The target is the TfoX N-terminal domain-containing protein from Subtercola boreus.

Target sequence: MPTTEELFEALAAELLAQGAERSQMMGRPMFAVNGRMFACLSNDRLGVRLGAGTPELADALAVPGATLFSPGASKNGGGHRVWRDWASLPASAADAWPDVAGAALRHRLA

Starting minibinder sequence: MSLLDQLLNELDPEIVKYFKKNKPEDFKNLKNAAEDAGEEDEDAKKALKKLKKAIKKAKKKYGKKNPKKVFDEIKGPLQDFYFALVAQ

This is the structural model for those sequences.
Amino acid sequence: MPTTEELFEALAAELLAQGAERSQMMGRPMFAVNGRMFACLSNDRLGVRLGAGTPELADALAVPGATLFSPGASKNGGGHRVWRDWASLPASAADAWPDVAGAALRHRLA
Amino acid sequence: MSLLDQLLNELDPEIVKYFKKNKPEDFKNLKNAAEDAGEEDEDAKKALKKLKKAIKKAKKKYGKKNPKKVFDEIKGPLQDFYFALVAQ
């Protein structure tokens, strides 16, 4: 079974081909375009920025196990704030990762 | 004062020198993000406030002679500050 990090790295090949940039902060990996983050790996989940009120965000949140994204928080109640523009998808939904991350890249370019 | 300048002042010169030398990609990313975000990002300001508290606590615990341990301690709050700068 591939690890969450391996799944994130496999996603990198697709996103870099579409013009994404690889970046990181203190070892936490992310993808950006024009210096703005649209996807990251946090707490073994893929975070993607799709925009509050968009159909893309609604579609992402319909994926089994998806939630709104809460950066830096543990599931045990750390970080009471969620980012309304962002979805969080578990590694168990990794088959959906390329589509939602690609949508996030395109949303960032708009 | 820019958000980056506030962070660098909180770290002190010796810790900043360590940051630039040992984590140059992180420093470059943080600098670019802070310049692009400007001074008025409320999520970044909140994250910076928490990061400053963490830095003060880490400096009290380890001092300026142990910048590696300071950065190990502030890793989470620093990541949060950076993410707030770039997630908008």
């Amino acid at each position: 079974m591939p690890t969450t990090e391996e799944l994130f790295e496999a996603l990198a090949a697709e996103l870099l081909a579409q013009g994404a940039e690889r970046s990181q902060m203190m070892g936490r990996p992310m993808f950006a375009v024009n210096g703005r983050m649209f996807a990251c790996l946090s707490n073994d989940r893929l975070g993607v920025r799709l925009g509050a009120g968009t159909p893309e965000l609604a579609d992402a949140l319909a994926v089994p196990g998806a939630t709104l994204f809460s950066p830096g928080a543990s599931k045990n109640g750390g970080g009471h704030r969620v980012w309304r523009d962002w979805a969080s998808l578990p590694a168990s939904a990794a088959d959906a990762w390329p589509d939602v991350a690609g949508a996030a890249l395109r949303h960032r370019l708009a | 004062m820019s958000l980056l300048d506030q962070l660098l002042n909180e770290l002190d010169p010796e810790i900043v020198k360590y940051f630039k030398k040992n984590k140059p990609e992180d420093f470059k990313n943080l600098k670019n993000a802070a310049e692009d975000a400007g001074e008025e990002d409320e999520d970044a300001k909140k994250a910076l406030k928490k990061l400053k508290k963490a830095i003060k606590k880490a400096k009290k615990k380890y001092g300026k002679k142990n910048p590696k341990k300071v950065f190990d301690e502030i890793k989470g709050p620093l990541q949060d500050f950076y993410f707030a700068l770039v997630a908008q």

All structures and binding outcomes described here are computed predictions, with no experimental measurements behind them.

The first trial changes binder glutamine 88 to glycine, at the C terminus, where the glutamine backbone hydrogen bonds to target Arg108. In the starting design, this replacement is predicted to be unfavorable to binding. Gly88 only grazes target Arg49 and Asp85, the pose shifts, and binder Val86 loses its backbone hydrogen bond with target Met37. The flexibility of glycine may loosen this end of the binder. The starting design remains the incumbent, the best design so far, on which each replacement is made.

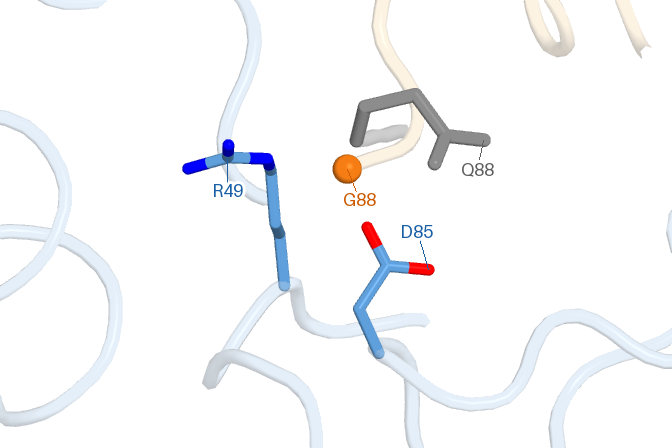
Glutamine 88 to glycine near target Arg49 and Asp85, with the old binder laid onto the new pose (old side chain gray, new orange, target residues blue). These views use one predicted model apiece and draw its polar contacts as dashes; a bond that most other predictions lack is treated as absent in the text.

Trial 2 changes binder phenylalanine 83 to tryptophan in helix 5, where the phenyl ring rests against target Arg28, Met37 and Cys40. With this replacement, the modelled association deteriorates. Trp83 keeps those partners and reaches target Phe69 and Pro71, but the binder shifts, and its Lys23 and Phe71 leave target Met26. The larger ring probably gains local contact at the expense of the fit elsewhere.

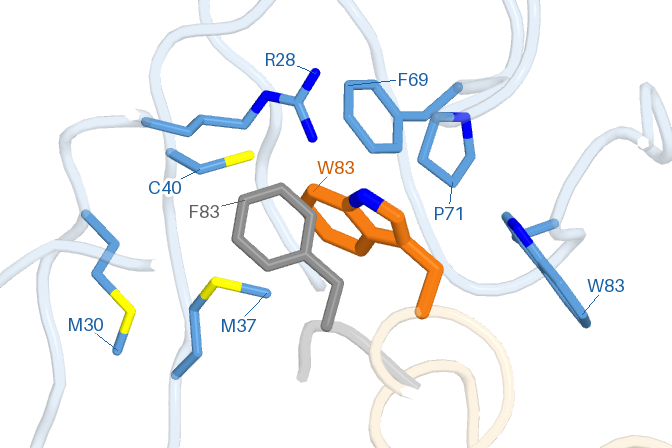
Phenylalanine 83 to tryptophan, with target Arg28, Met37, Cys40, Phe69 and Pro71.

Trial 3 changes binder asparagine 29 to serine in helix 3. The asparagine hydrogen bonds to Ser23 and the Gln24 backbone of the target. Compared with the incumbent, the variant gives roughly equivalent predicted binding and is not adopted. Ser29 makes neither bond and merely brushes target Met25, which suggests that these bonds bring little net benefit.

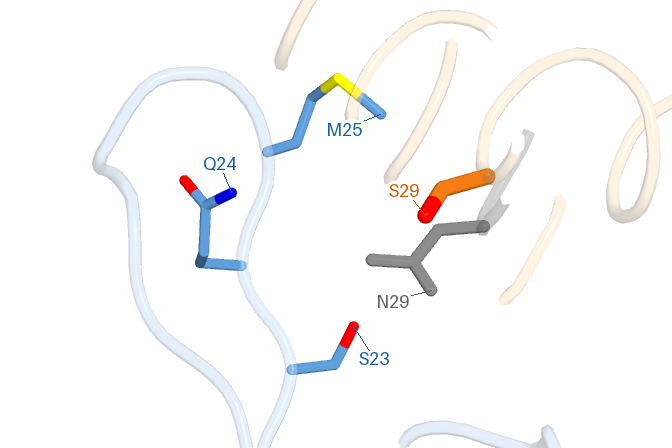
Asparagine 29 to serine, with target Ser23, Gln24 and Met25.

Trial 4 changes binder lysine 75 to leucine, at a helix 5 position lying against target Met26. Should this replacement be made, recognition of the target is expected to deteriorate. Leu75 still meets Met26, but binder Gln79 loses its packing against target Met25, and binder Val86 its bond to target Met37. The flexible hydrocarbon stem of lysine may accommodate the methionine better than a branched side chain does.

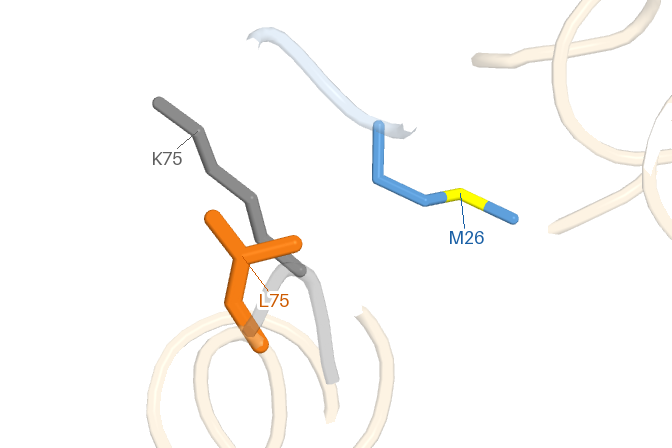
Lysine 75 to leucine, with target Met26.

Trial 5 changes binder aspartate 26 to threonine in helix 3. The aspartate lies against target Met25 and Met26 and hydrogen bonds to target Gln24 and the Met26 backbone. Placed in the incumbent, threonine seems unfavorable to predicted binding. Thr26 keeps the methionine contacts but not the Gln24 bond, and binder Gln79 stops packing against target Met25 and Arg28. A branch so near the backbone may fit poorly here.

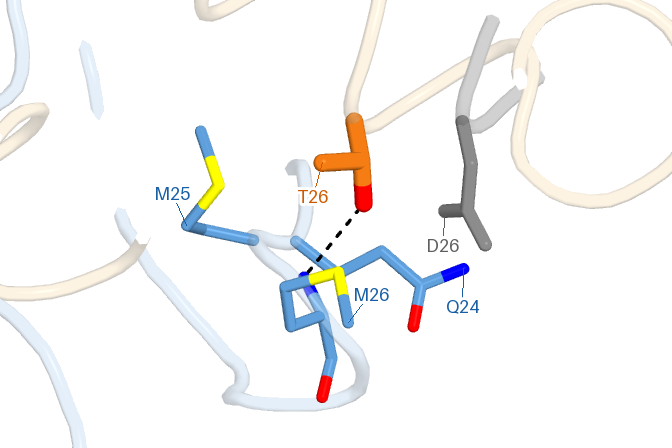
Aspartate 26 to threonine, with target Gln24, Met25 and Met26.

Trial 6 changes binder aspartate 26 to leucine, altering the same contact with target Gln24, Met25 and Met26. With leucine, the computed association deteriorates sharply. No reliable pose emerges, so new contacts cannot be assigned. A plausible reason is that leucine adds bulk and offers no side-chain hydrogen bond to the target backbone.

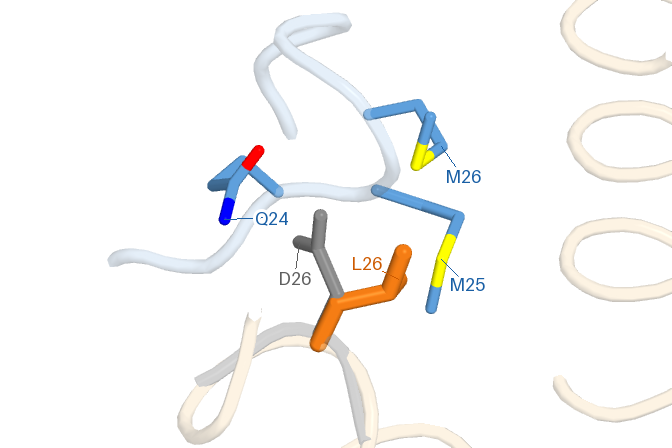
Aspartate 26 to leucine, laid onto the earlier design's pose, with target Gln24, Met25 and Met26.

Trial 7 changes binder lysine 75 to glutamine, again where the lysine touches target Met26. Relative to the incumbent, this produces looser predicted binding. Gln75 keeps the contact and adds a hydrogen bond to the Met26 backbone, but the pose moves, and binder Asp26 and Val86 lose their bonds to target Gln24 and Met37, respectively. Since both a polar and a nonpolar substitute fare worse, the length or charge of lysine may matter.

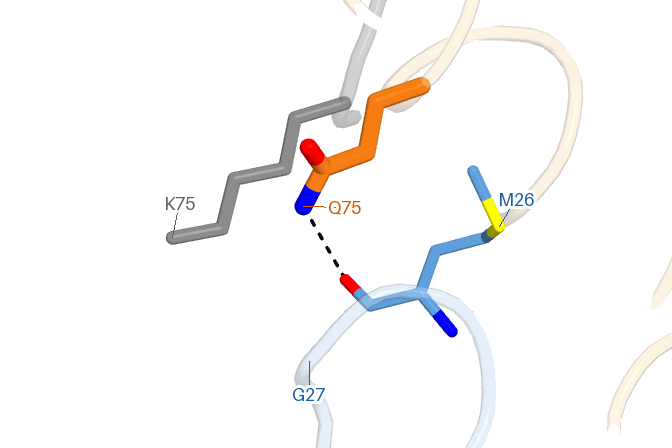
Lysine 75 to glutamine, with target Met26 and Gly27.

Trial 8 changes binder alanine 87 to tyrosine in the C-terminal tail. The alanine touches target Trp83 and Trp86, and its backbone hydrogen bonds to target Arg49 and Arg108. If tyrosine is introduced, recognition is predicted to worsen. Tyr87 contacts both tryptophans and bonds to target Asp85, but the bonds to the arginines disappear. The bulky ring probably displaces the backbone of the tail.

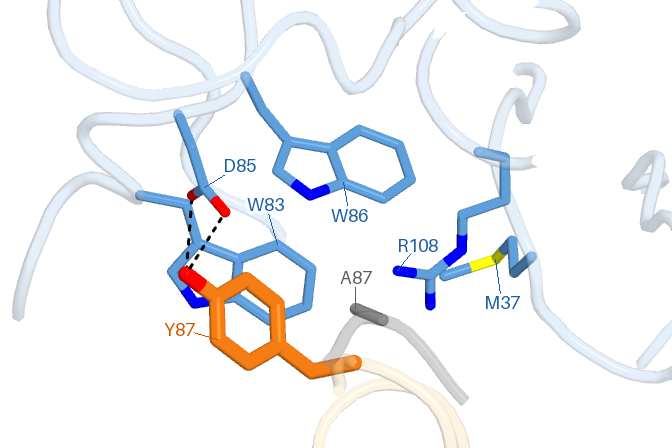
Alanine 87 to tyrosine, with target Met37, Trp83, Asp85, Trp86 and Arg108.

Trial 9 changes binder phenylalanine 83 to aspartate, removing the ring that contacts target Arg28, Met37 and Cys40. In the incumbent, this replacement is predicted to be favorable to binding. Asp83 forms a salt bridge with target Arg28 and touches target Trp83. The pose shifts, with binder Glu25 engaging target Ser23 and Gln24 while binder Lys23 and Phe71 leave target Met26. Tryptophan at this position causes several of the same changes, so the charge pairing is the likelier source of the gain. This variant becomes the incumbent.

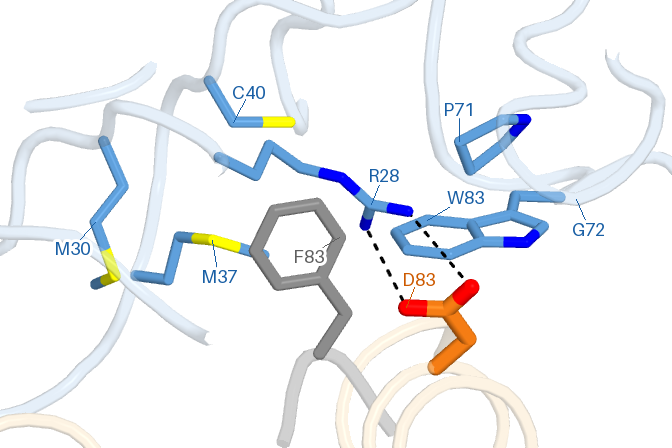
Phenylalanine 83 to aspartate, with target Arg28, Met37, Cys40 and Trp83.

Trial 10 changes binder tyrosine 82 to phenylalanine in helix 5, where the tyrosine now sits against target Met25 and Met37. Without the hydroxyl, the modelled association deteriorates greatly. Phe82 retains only Met25, and binder Asn29 and Asn32 lose their packing against target Met30 and Gly35. The hydroxyl may help seat the ring, although no hydrogen bond from it is evident.

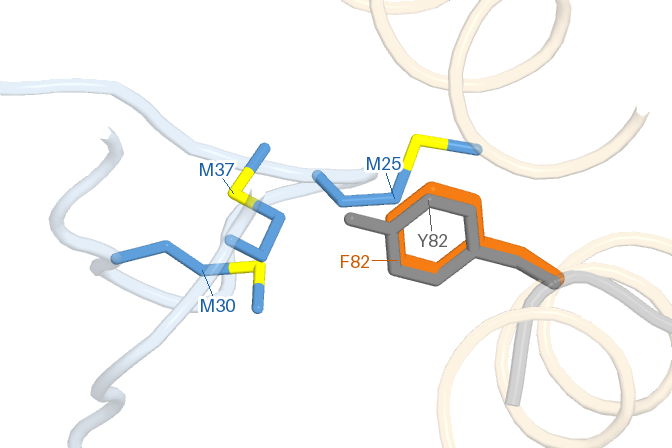
Tyrosine 82 to phenylalanine, with target Met25, Met30 and Met37.

Trial 11 changes binder aspartate 26 to serine. The aspartate still touches target Met25 and Met26 and bonds to target Gln24 and the Met26 backbone. Compared with the incumbent, serine produces tighter predicted binding. Ser26 preserves all but the Gln24 bond, which binder Glu25 takes over while giving up two others, and binder Lys23 returns to target Met26. Together with threonine and leucine, both tested in the starting design, this suggests a preference for a small polar side chain unbranched at the beta carbon. The incumbent now carries Ser26 and Asp83.

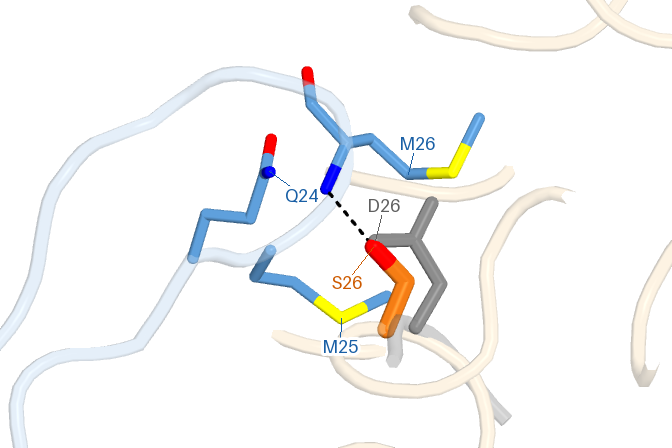
Aspartate 26 to serine, with target Gln24, Met25 and Met26.

Trial 12 changes binder asparagine 9 to aspartate, at a helix 1 position with no persistent target contact. Should the replacement be made, recognition is expected to continue essentially unaltered. Asp9 likewise has no steady partner, so its charge is probably too remote to matter. The incumbent is retained.

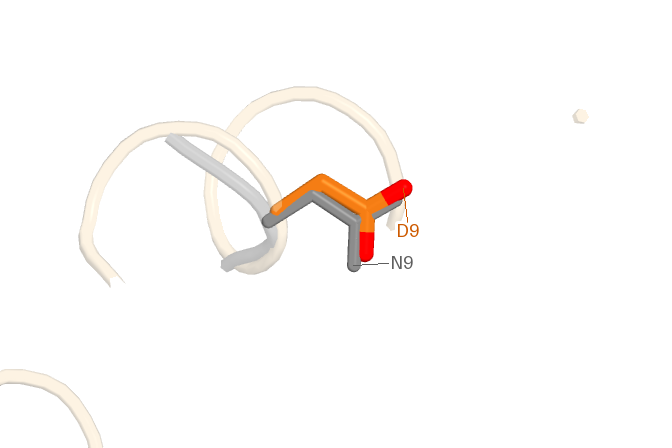
Asparagine 9 to aspartate, with no target residue near enough to be drawn.

Trial 13 changes binder valine 86 to tyrosine at the end of helix 5, where the valine leans on target Trp83. In the model, this replacement is strongly unfavorable to binding. Tyr86 contacts target Met37, Trp83 and Trp86 and hydrogen bonds to the Met37 backbone. These added contacts do not explain the decline, though crowding by the larger ring is possible.

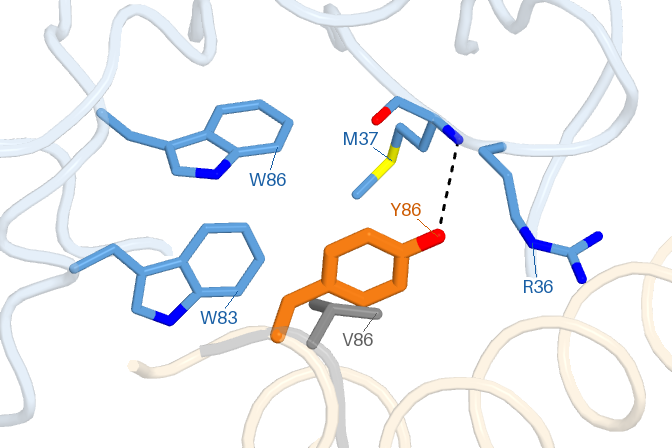
Valine 86 to tyrosine, with target Arg36, Met37, Trp83 and Trp86.

Trial 14 repeats binder tyrosine 82 to phenylalanine, now alongside Ser26, with the tyrosine still against target Met25 and Met37. With this replacement, the predicted association deteriorates, though less steeply than before. Phe82 keeps both methionines this time, so the earlier loss of Met37 is unlikely to be the whole explanation. The hydroxyl itself appears to matter.

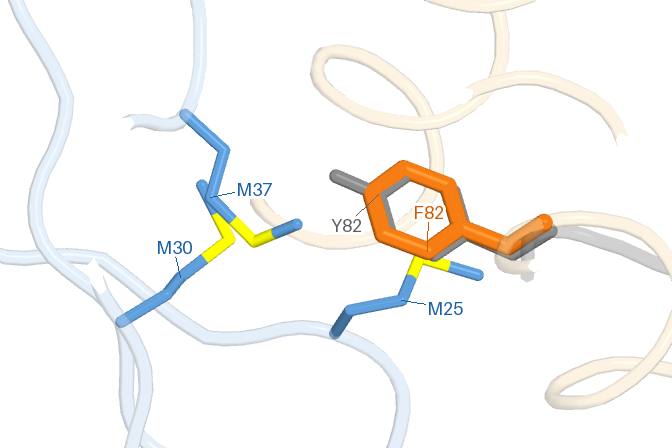
Tyrosine 82 to phenylalanine, beside target Met25, Met30 and Met37.

Trial 15 changes binder phenylalanine 71 to isoleucine in helix 5, where the ring only skims target Met26. Against the incumbent, this yields about the same computed binding and is not carried forward. Ile71 is similarly marginal, and binder Phe19 comes into contact with that methionine. An aromatic ring seems dispensable at this peripheral position.

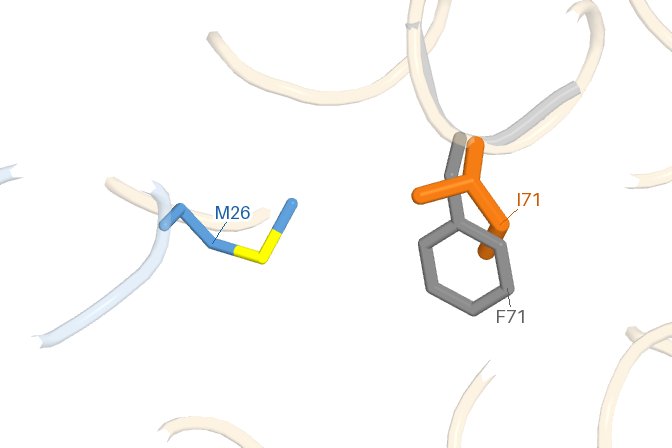
Phenylalanine 71 to isoleucine, with target Met26.

Trial 16 changes binder alanine 84 to valine, at a helix 5 position lacking steady contact with the target. If valine is introduced, recognition is predicted to deteriorate. Val84 gains no lasting partner, while binder Leu30 and Gln88 lose contact with target Met25 and Asp85. The effect is probably indirect, perhaps because valine suits a helix less well than alanine.

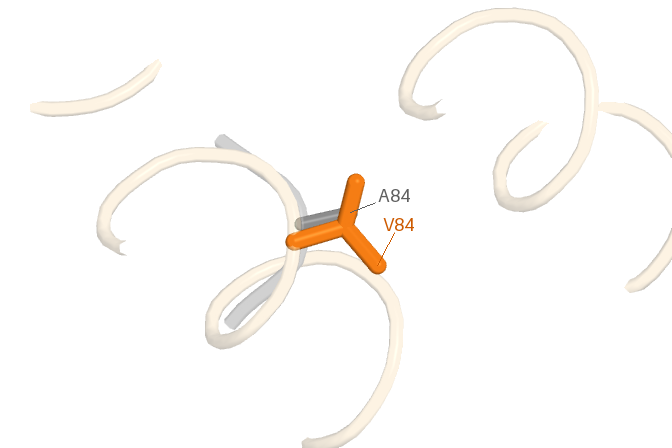
Alanine 84 to valine, with no target residue near enough to be drawn.

Trial 17 changes binder tyrosine 82 to histidine, exchanging the ring that rests on target Met25 and Met37. Placed in the incumbent, histidine is predicted to be highly unfavorable to binding. His82 touches both methionines, but binder Asn32 and Ala87 lose their packing against target Arg36 and Arg81. As phenylalanine also falls short, the site seems to favor the full length of tyrosine, ring and hydroxyl together.

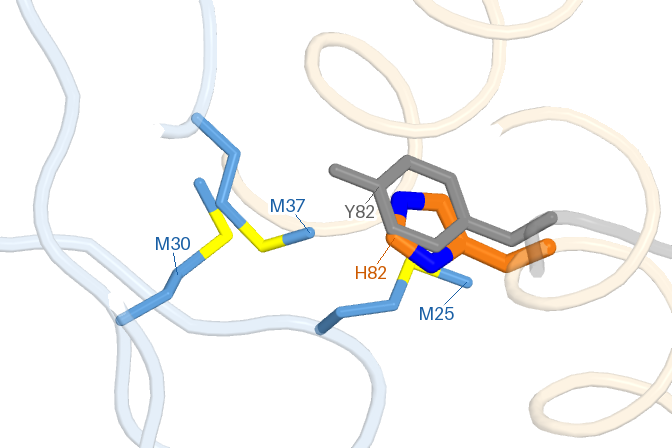
Tyrosine 82 to histidine, with target Met25, Met30 and Met37.

Trial 18 changes binder asparagine 32 to threonine in helix 3. The asparagine hydrogen bonds to the backbone of target Gly35 and lies along target Arg36. With threonine, the modelled association seems to hold, and the incumbent stays. Thr32 keeps the Arg36 contact without the Gly35 bond, suggesting that this bond contributes little.

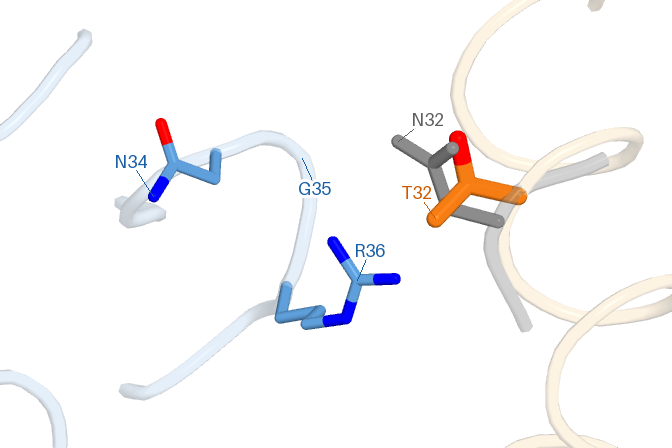
Asparagine 32 to threonine, with target Asn34, Gly35 and Arg36.

The best design overall combines phenylalanine 83 to aspartate with aspartate 26 to serine. It is predicted to bind far better than the starting design, through a confidently modelled interface.

Final sequence: MSLLDQLLNELDPEIVKYFKKNKPESFKNLKNAAEDAGEEDEDAKKALKKLKKAIKKAKKKYGKKNPKKVFDEIKGPLQDFYDALVAQ

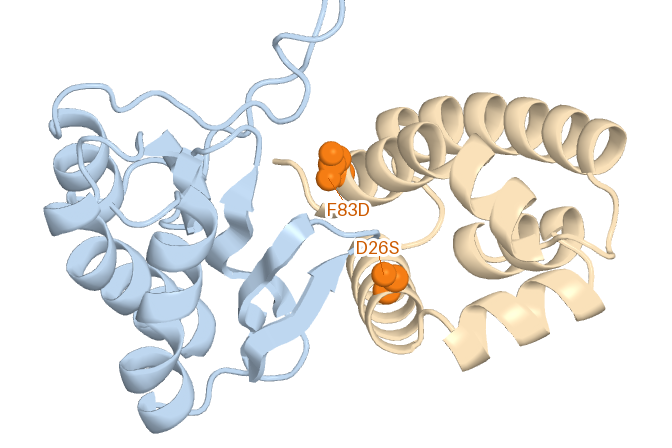
The whole final complex, with the target pale blue, the binder pale orange and the side chains that differ from the start as orange spheres.

The predictions favor a binder whose helices 3 and 5 gather around target Met25 and Met26. Binder Lys23, Ser26, Lys75 and Leu78 contact Met26, while binder Ser26, Leu30 and Tyr82 contact Met25 and binder Gln79 bonds to its backbone. Around this nonpolar center, the target's arginines take acidic partners: binder Asp83, Asp36 and Asp43 pair with target Arg28, Arg36 and Arg81, although only position 83 is tested directly.

On the binder, the favored side chains are a small polar serine at 26, lysine at 75, tyrosine at 82 and aspartate in preference to an aromatic ring at 83. Positions 9, 29, 32 and 71 each tolerate the one replacement tried. The predictions argue against threonine or leucine at 26, valine at 84, tyrosine at 86 or 87 and glycine at 88, and against enlarging a side chain merely because it would reach more of the target.